Researcher: The target is a PAAR repeat-containing protein from Actinoplanes.

Target sequence: MPHLPAARIGDPISDLAAPMVPGPPTGVLGMPGAGLPPVMGVASVLIAGKPAAVVGTAAVCTPHHALLATNVVRPPTPPRIGGQVMIGGFPAARQFDQVVCNARIVAGAPTVLIGG

Starting minibinder sequence: GEDKRAIKEGLDVFAQIMEDFLEQLKKGKSPALVAPPGEPLREEDRELSKKEKERMLARLRMFAEMIKAQGLASKKDVKKFERLLKKIEKEINN

Computed backbone of the complex, before any changes:
């Protein structure tokens, strides 16, 4: 099973990415300028200086801006084998996880890997 | 069209997140993998403290309020979220 970089608020997403293949960024995890960080990240847990992202963290994807707060990191499909990393009580997000608009997280913290 | 379908899917995902959290609370523990910087992941079984559970509930409430304020949820969706939030609160205080 692959070990993939943990995702944080501010990490890039791409609706042009494919499974295990990054694409050019089309958005970011978090909602810059919204000032509303509920389930947007776990601020008490920093990963390489940025708040951890989890299932339920909202994202902004430019082509899919109309989704607003509903564009959140999805639960993994299929569920991770070998255990689910939990941060703040929610499953941790990692590179290549999808948000609702089907964009994928294309980069995370290379020093913090999550298996599954 | 497509935006409405995707918004509905996002609302369903949020509801699923709350249901998964409620199920986690009923089980009483949450396995976690912790990776200090520069270290491989380690597996730890961990119970959430009551304070941590309350912060998670507060985060879910704030998210539901944001969805409501943005006009994204129908009355049916709002009722579903409120029901789930009450169940979560009850389980935290159980």
């Amino acid at each position: 099973m692959p070990h993939l970089p943990a995702a944080r608020i501010g990490d890039p997403i791409s609706d042009l990415a494919a499974p295990m293949v990054p694409g050019p960024p089309t958005g970011v995890l978090g909602m810059p300028g919204a000032g509303l960080p509920p389930v947007m990240g776990v601020a008490s847990v920093l990963i390489a200086g940025k708040p951890a992202a989890v299932v339920g963290t909202a994202a902004v994807c430019t082509p899919h801006h109309a989704l607003l707060a509903t564009n959140v990191v999805r639960p993994p499909t299929p569920p991770r084998i070998g255990g689910q990393v939990m941060i703040g009580g929610f499953p941790a997000a990692r590179q290549f996880d999808q948000v609702v608009c089907n964009a994928r997280i294309v980069a995370g913290a290379p020093t913090v890997l999550i298996g599954g | 069209g497509e935006d409405k379908r995707a918004i509905k899917e996002g609302l369903d995902v949020f509801a699923q997140i709350m249901e998964d959290f409620l199920e986690q609370l009923k089980k009483g523990k949450s396995p976690a993998l912790v990776a200090p910087p520069g270290e491989p992941l380690r597996e730890e079984d961990r119970e959430l403290s009551k304070k941590e559970k309350e912060r998670m509930l507060a985060r879910l409430r704030m998210f539901a309020e944001m969805i409501k304020a943005q006009g994204l949820a129908s009355k049916k969706d709002v009722k579903k979220f409120e029901r789930l939030l009450k169940k979560i609160e009850k389980e935290i205080n159980n």

Modeller: All the structures and outcomes here come from computational predictions of the interface, not from measurements.

Researcher: What does L48->F do in the binder?

Modeller: The modelled interaction gets weaker. Loop residue L48 only grazes target G89, and with phenylalanine the binder has no reliable placement. The ring may be too bulky there, but that is an inference.

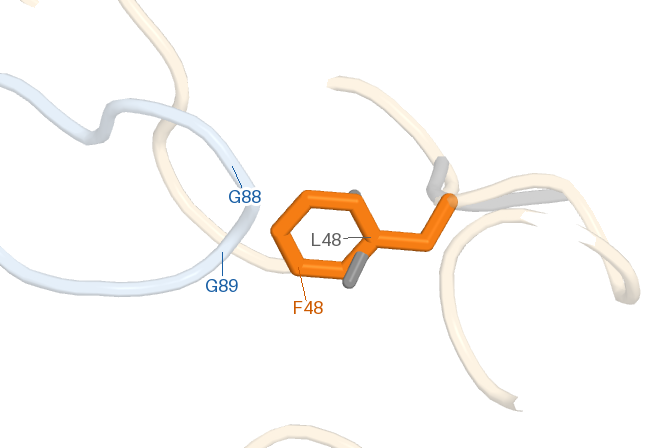
L48->F overlaid on the parent's pose near target G88 and G89, with the old side chain gray, the new one orange and target residues blue. Only one of the repeated predictions is pictured each time, with dashes for its possible hydrogen bonds; a bond that most other predictions lack is treated as absent in the text.

Researcher: And L11->P + A35->L + M62->Q + I67->M?

Modeller: Together they weaken the modelled interaction. In the parent sequence, L11 rests on target T70, M62 meets target P38, I67 brushes target A69, and A35 has no consistent contact. The variant's pose is uncertain. Proline could disrupt the binder's first helix, though no substitution is tested alone.

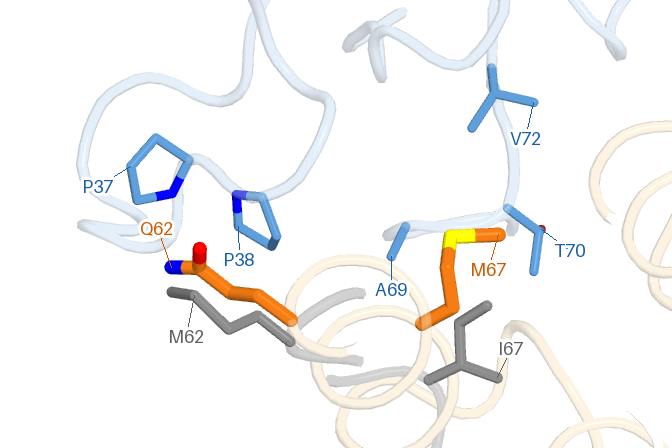
I67->M and M62->Q overlaid on the parent's pose, near target P37, P38, A69 and T70.

Researcher: What about L33->V, in the binder's first strand?

Modeller: The modelled interaction stays about the same. Leucine lies against target V85, whereas valine meets target M86, and binder L60 picks up target M40. One hydrophobic contact seems to stand in for another, and the parent sequence is kept.

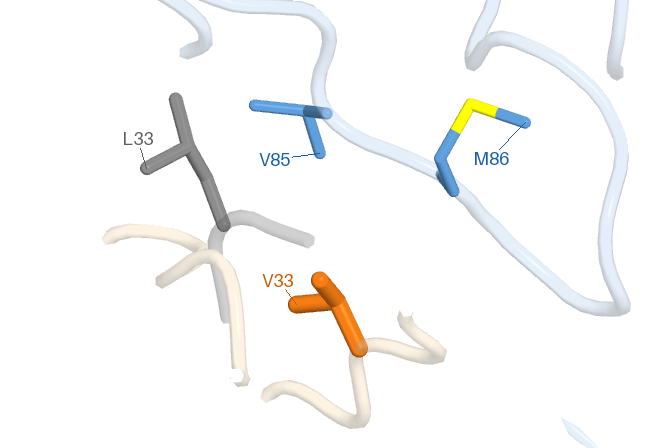
L33->V beside target V85 and M86, with the old binder overlaid on the new pose.

Researcher: Next door, how does A32->Q fare?

Modeller: It makes the modelled interaction much stronger. Alanine hardly reaches target Q84 and M86, while glutamine packs against M86 and hydrogen-bonds to the target's G89 backbone. Binder P31 and L33 also gain backbone hydrogen bonds with target M86, and binder F21 meets target G89. The longer polar side chain may help seat the strand along the target's backbone. This variant becomes the parent sequence.

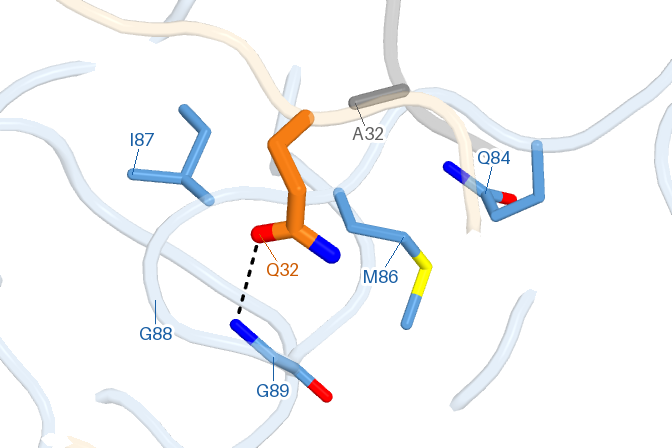
A32->Q with target Q84, M86, I87, G88 and G89.

Researcher: What happens with L41->F?

Modeller: There is little change in the modelled interaction. Either side chain on this binder loop covers target I47 and V112, suggesting that this hydrophobic patch accepts both shapes. Binder L33 and E43 add contacts with target V85 to no clear benefit, so leucine stays.

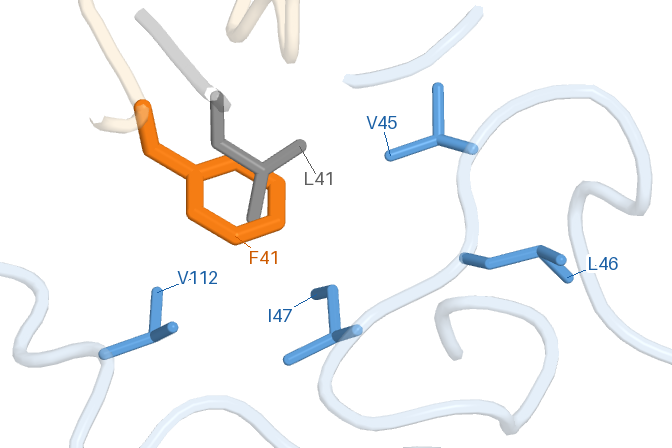
L41->F with target V45, L46, I47 and V112.

Researcher: And L11->N, in the first helix?

Modeller: The modelled interaction weakens. Leucine sits against target T70, which asparagine scarcely touches. Binder I17 gains target P75, but apparently that does not make up for the lost nonpolar packing.

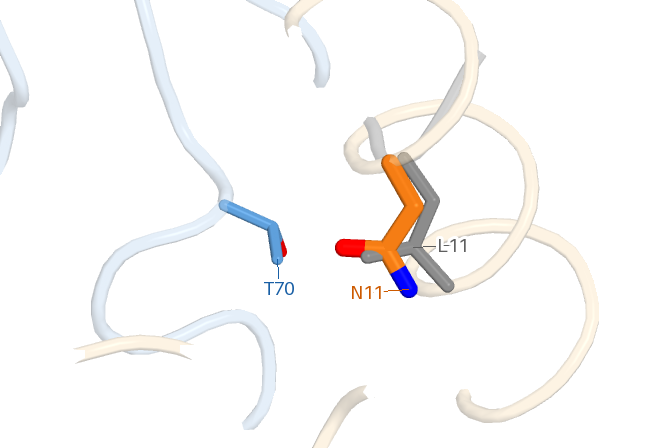
L11->N beside target T70.

Researcher: In the second helix, what does M56->A do?

Modeller: The modelled interaction gets far stronger. Methionine contacts target G88 and F90, and alanine keeps only F90. Binder I17 now reaches target P75 and binder R59 reaches target V42, although binder Q32 loses its packing on target M86 and its hydrogen bond to target G89. Removing bulk plausibly lets the helices settle better around F90. A56 joins Q32 in the parent sequence.

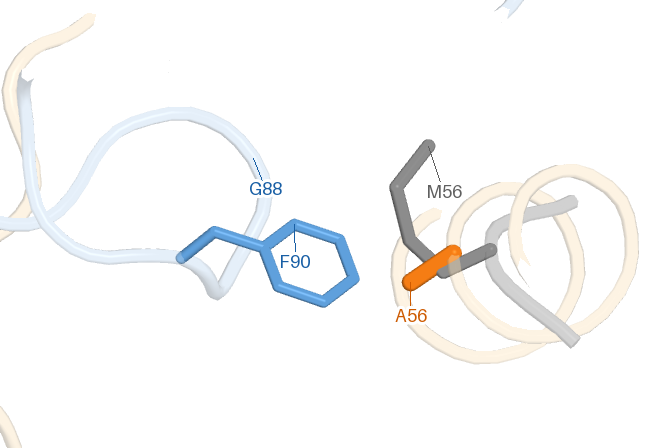
M56->A with target G88 and F90.

Researcher: How about L60->W, a turn further along?

Modeller: That leaves the modelled interaction much weaker. Tryptophan touches target F90 as leucine does, but binder I17 loses F90 and binder R59 loses target V42. Binder Q32 regains its bond to target G89, which is not enough. The large ring may hold its neighbours away from the target.

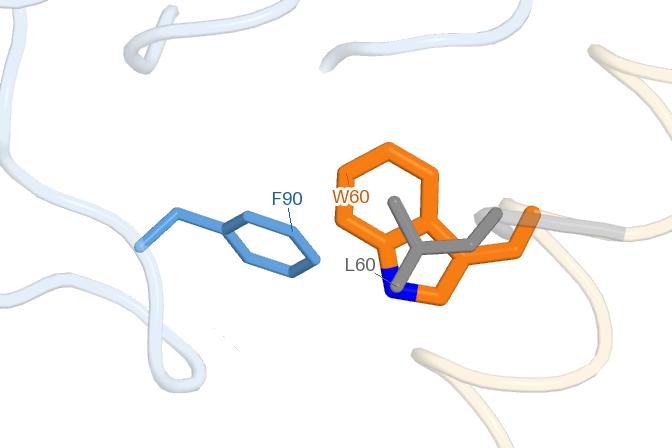
L60->W beside target F90.

Researcher: What comes of G10->Q?

Modeller: A much weaker modelled interaction. Glycine just skims target T70 and V100, while glutamine packs against both and hydrogen-bonds to T70's backbone. Binder M62 also gains target P38. However, binder D3, I7 and L11 lose target A66, L67 and T70, respectively. The added side chain seems to lever the start of the helix away.

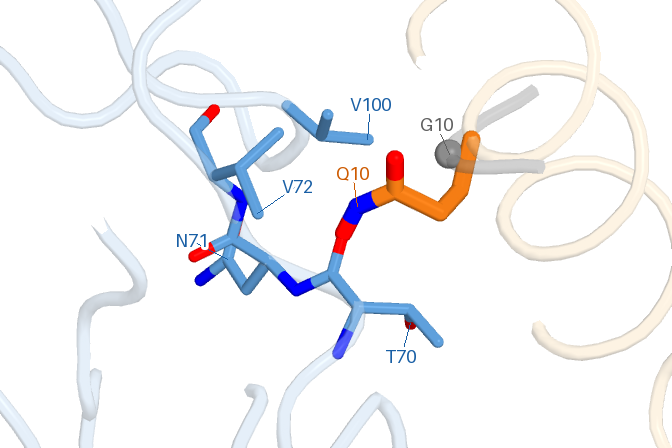
G10->Q with target T70, N71, V72 and V100.

Researcher: And P31->Y, back in the first strand?

Modeller: The modelled interaction is essentially unchanged. Tyrosine adds a contact with target G83 and keeps the backbone hydrogen bond to target M86. That bond uses no side-chain atoms, which may explain the tolerance. The parent sequence retains proline.

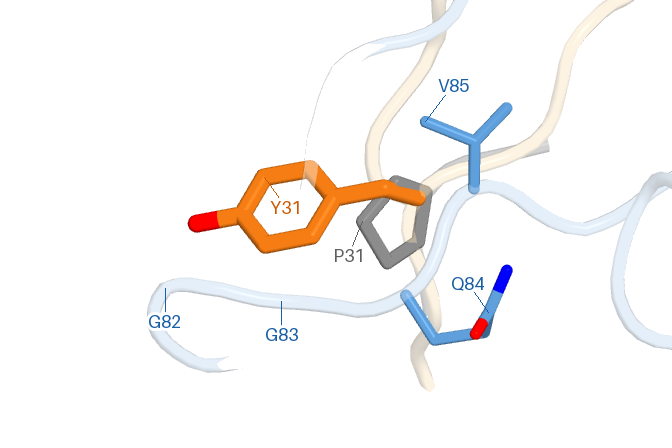
P31->Y with target G82, G83, Q84 and V85.

Researcher: What does G10->L give?

Modeller: The modelled interaction gets weaker. Leucine packs against target T70 and V72, binder V13 gains target R74 and P75, and binder Q24 bonds to the target's G89 backbone. Yet binder D3, I7 and L11 lose the same contacts as with glutamine. Since polar and nonpolar replacements share this cost, lack of room is the likely cause.

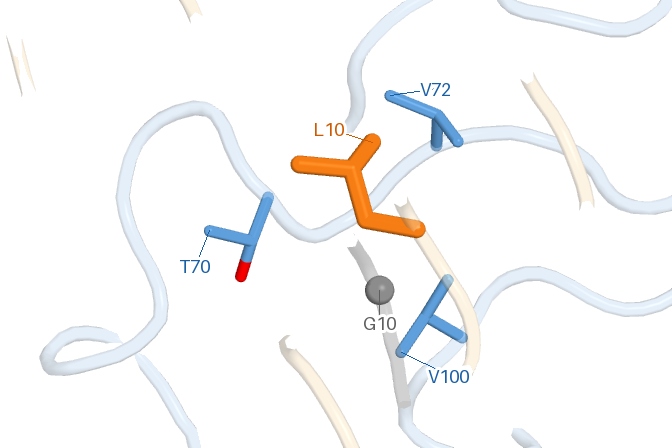
G10->L with target T70, V72 and V100.

Researcher: How does D20->G + F21->Y + S30->G + E43->D compare?

Modeller: The modelled interaction is far weaker. The glycines give up light contacts with target P75 and M86, while Y21 keeps target G89 and F90, and D43 still brushes target V85. Binder Q16 gains target P75, but binder D3, I7 and R59 lose their packing. Glycine may loosen the helix and strand, though the four effects cannot be separated.

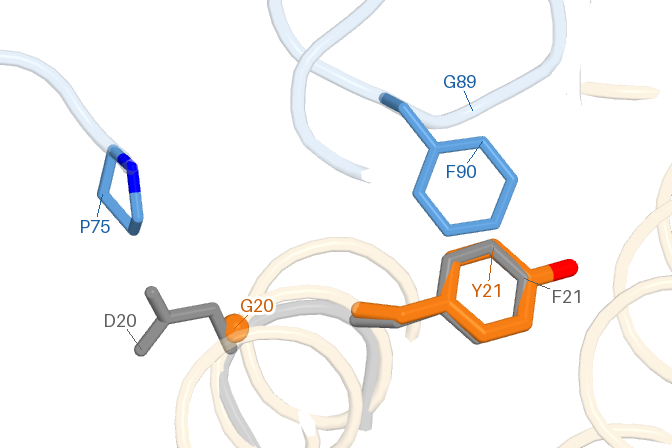
F21->Y and D20->G with target P75, G89 and F90.

Researcher: What about L60->Y?

Modeller: It weakens the modelled interaction sharply. Tyrosine keeps leucine's contact with target F90, but binder I17 and F21 both lose that ring, and binder R59 loses target V42. New contacts from binder F14 to target V72 and binder Q32 to target G89 do not compensate. Like tryptophan, tyrosine appears to crowd a site that several side chains share.

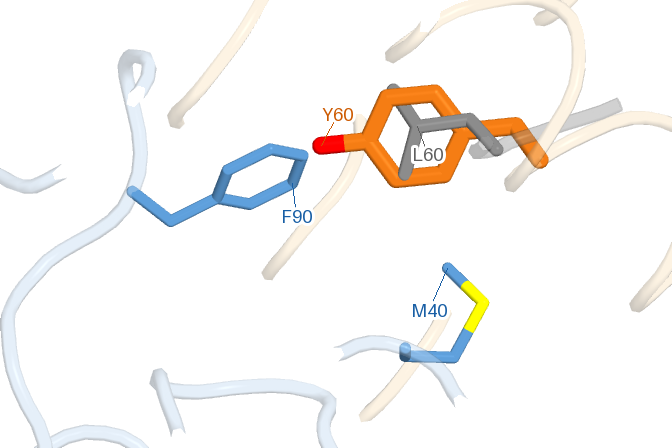
L60->Y with target M40 and F90.

Researcher: And its neighbour, R59->F?

Modeller: Here the modelled interaction is weaker. Arginine lies against target V42, and phenylalanine meets target M40 instead. That exchange alone does not clearly explain the decline.

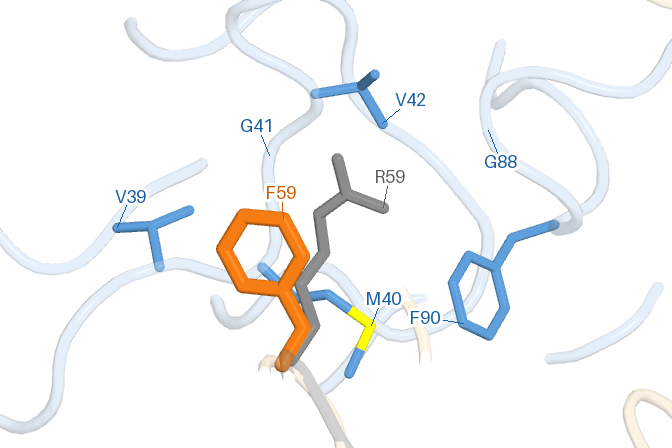
R59->F with target M40, G41, V42, G88 and F90.

Researcher: What is the effect of D3->W + Q24->N + Q32->F + L33->M?

Modeller: The modelled interaction becomes much weaker. W3 keeps target A66, N24 remains at the edge of target M86, and F32 packs against M86 where glutamine only brushes it. M33 keeps the backbone bond to target M86 and the contact with target I87, and adds target V85. These contacts do not account for the loss or single out a substitution.

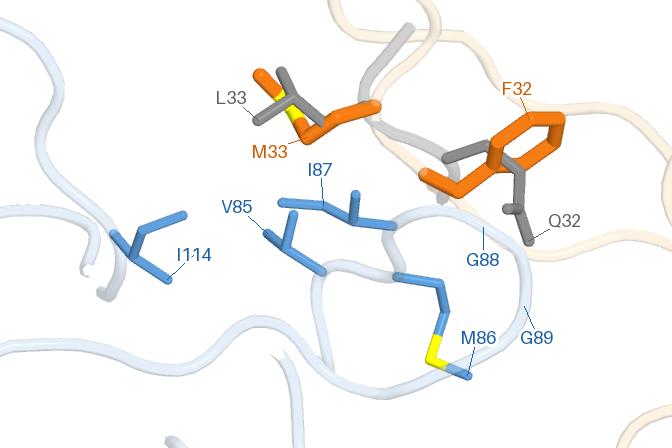
L33->M and Q32->F with target V85, M86, I87 and G89.

Researcher: How does I7->N turn out?

Modeller: It gives a weaker modelled interaction. Asparagine still touches target L67 and even adds a hydrogen bond to target T70. Isoleucine is probably the better partner for that leucine, and an amide must shed water to enter an interface, a cost one bond may not repay.

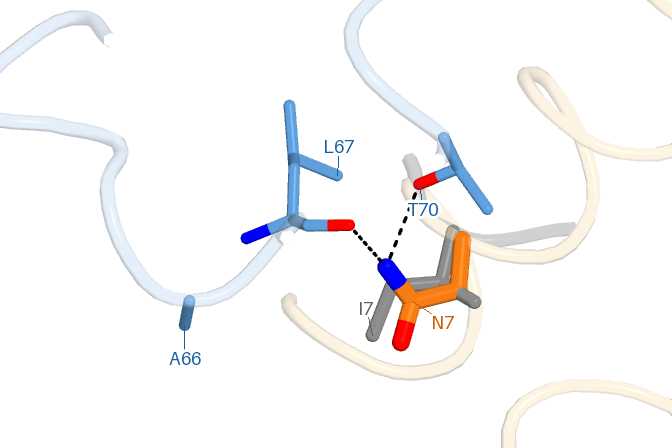
I7->N with target A66, L67 and T70.

Researcher: And V13->R?

Modeller: The modelled interaction gets far weaker. Valine rests on target V100, whereas the arginine variant has no dependable pose from which to read contacts. A long, charged side chain may fit poorly at a hydrophobic spot near the target's positive R74.

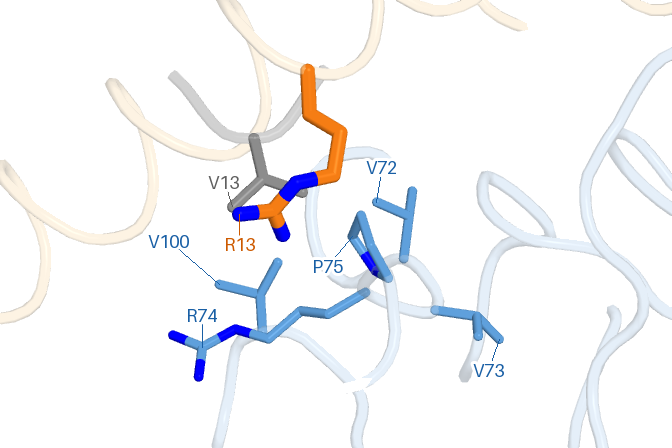
V13->R overlaid on the parent's pose, near target V72, R74, P75 and V100.

Researcher: What happens with A6->K + Q24->N + D45->P + F63->H?

Modeller: The modelled interaction holds roughly level. K6 keeps target L67 but brings a like charge near target R74. N24 still grazes target M86, and binder position 45 makes no stable contact either way. H63 keeps target M40 and trades target V72 for a hydrogen bond to the target's A69 backbone. Binder I67 gains target A69 and T70, while binder R59 loses target V42. Gains and losses may cancel, and the parent sequence stands.

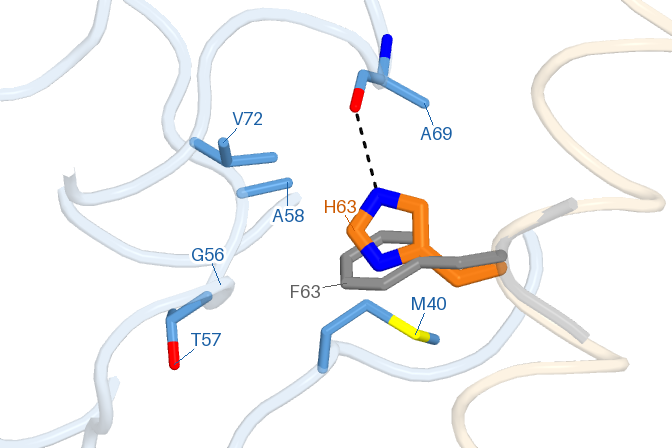
F63->H with target M40, A69 and V72.

Researcher: What about A6->L + E9->R + D20->E + F63->A?

Modeller: The modelled interaction gets stronger. L6 keeps target L67 and adds target C101. R9 gives up glutamate's salt bridge with target R74 and sits near that like charge, but it packs against target V100 and hydrogen-bonds to V100's backbone and to target N102. E20 rests on target P75, which aspartate hardly reaches. A63 keeps target M40 but loses target V72.

Elsewhere, binder V13 gains target R74, binder Q16 gains target P75, and binder R59 bonds to the target's G88 backbone. Longer reach along the first helix may outweigh the losses, but no single substitution can be credited. All four enter the parent sequence.

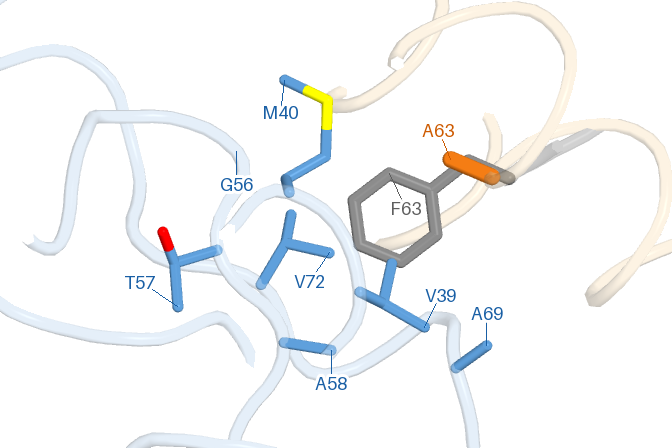
F63->A with target V39, M40, A69 and V72.

Researcher: Which design is best overall?

Modeller: The one carrying A6->L + E9->R + D20->E + A32->Q + M56->A + F63->A. Its modelled interaction is far stronger than the starting design's, and its interface is predicted with confidence.

Its sequence is: GEDKRLIKRGLDVFAQIMEEFLEQLKKGKSPQLVAPPGEPLREEDRELSKKEKERALARLRMAAEMIKAQGLASKKDVKKFERLLKKIEKEINN

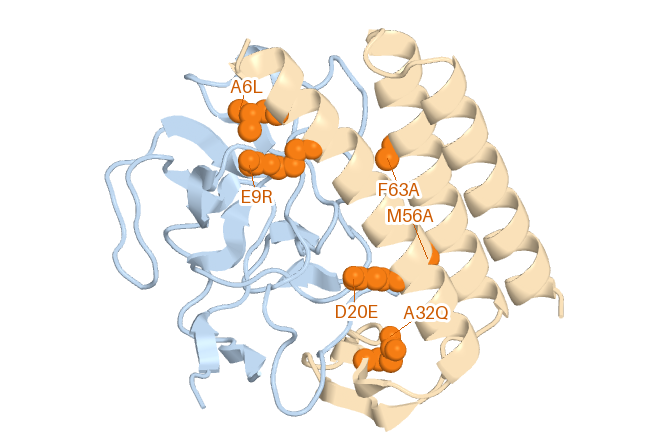
The whole final complex, with the target pale blue, the binder pale orange and side chains that differ from the start as orange spheres.

Researcher: So what does this target want from a binder?

Modeller: The predictions favor a largely hydrophobic face with carefully sized side chains. In the binder's first helix, that means nonpolar I7, L11 and V13 against target L67, T70 and V100, with glycine at position 10 apparently letting the helix lie close. Around target F90, they favor binder I17 and F21, a small alanine at 56 and leucine at 60.

The binder's first strand holds target M86 through backbone hydrogen bonds from positions 31 and 33. These appear when glutamine replaces alanine at 32, and they outlast its own side-chain bond. Binder position 41 takes leucine or phenylalanine against target I47 and V112, and position 59 does better with arginine than phenylalanine. Binder L6, R9, E20 and A63 are supported only as a group.

In the binder, the predictions argue against added bulk at 10, large aromatics at 60, phenylalanine at 48, asparagine at 7 or 11, and arginine at 13. They favor side chains that leave their neighbours seated on the target over those that gain a contact at their neighbours' expense.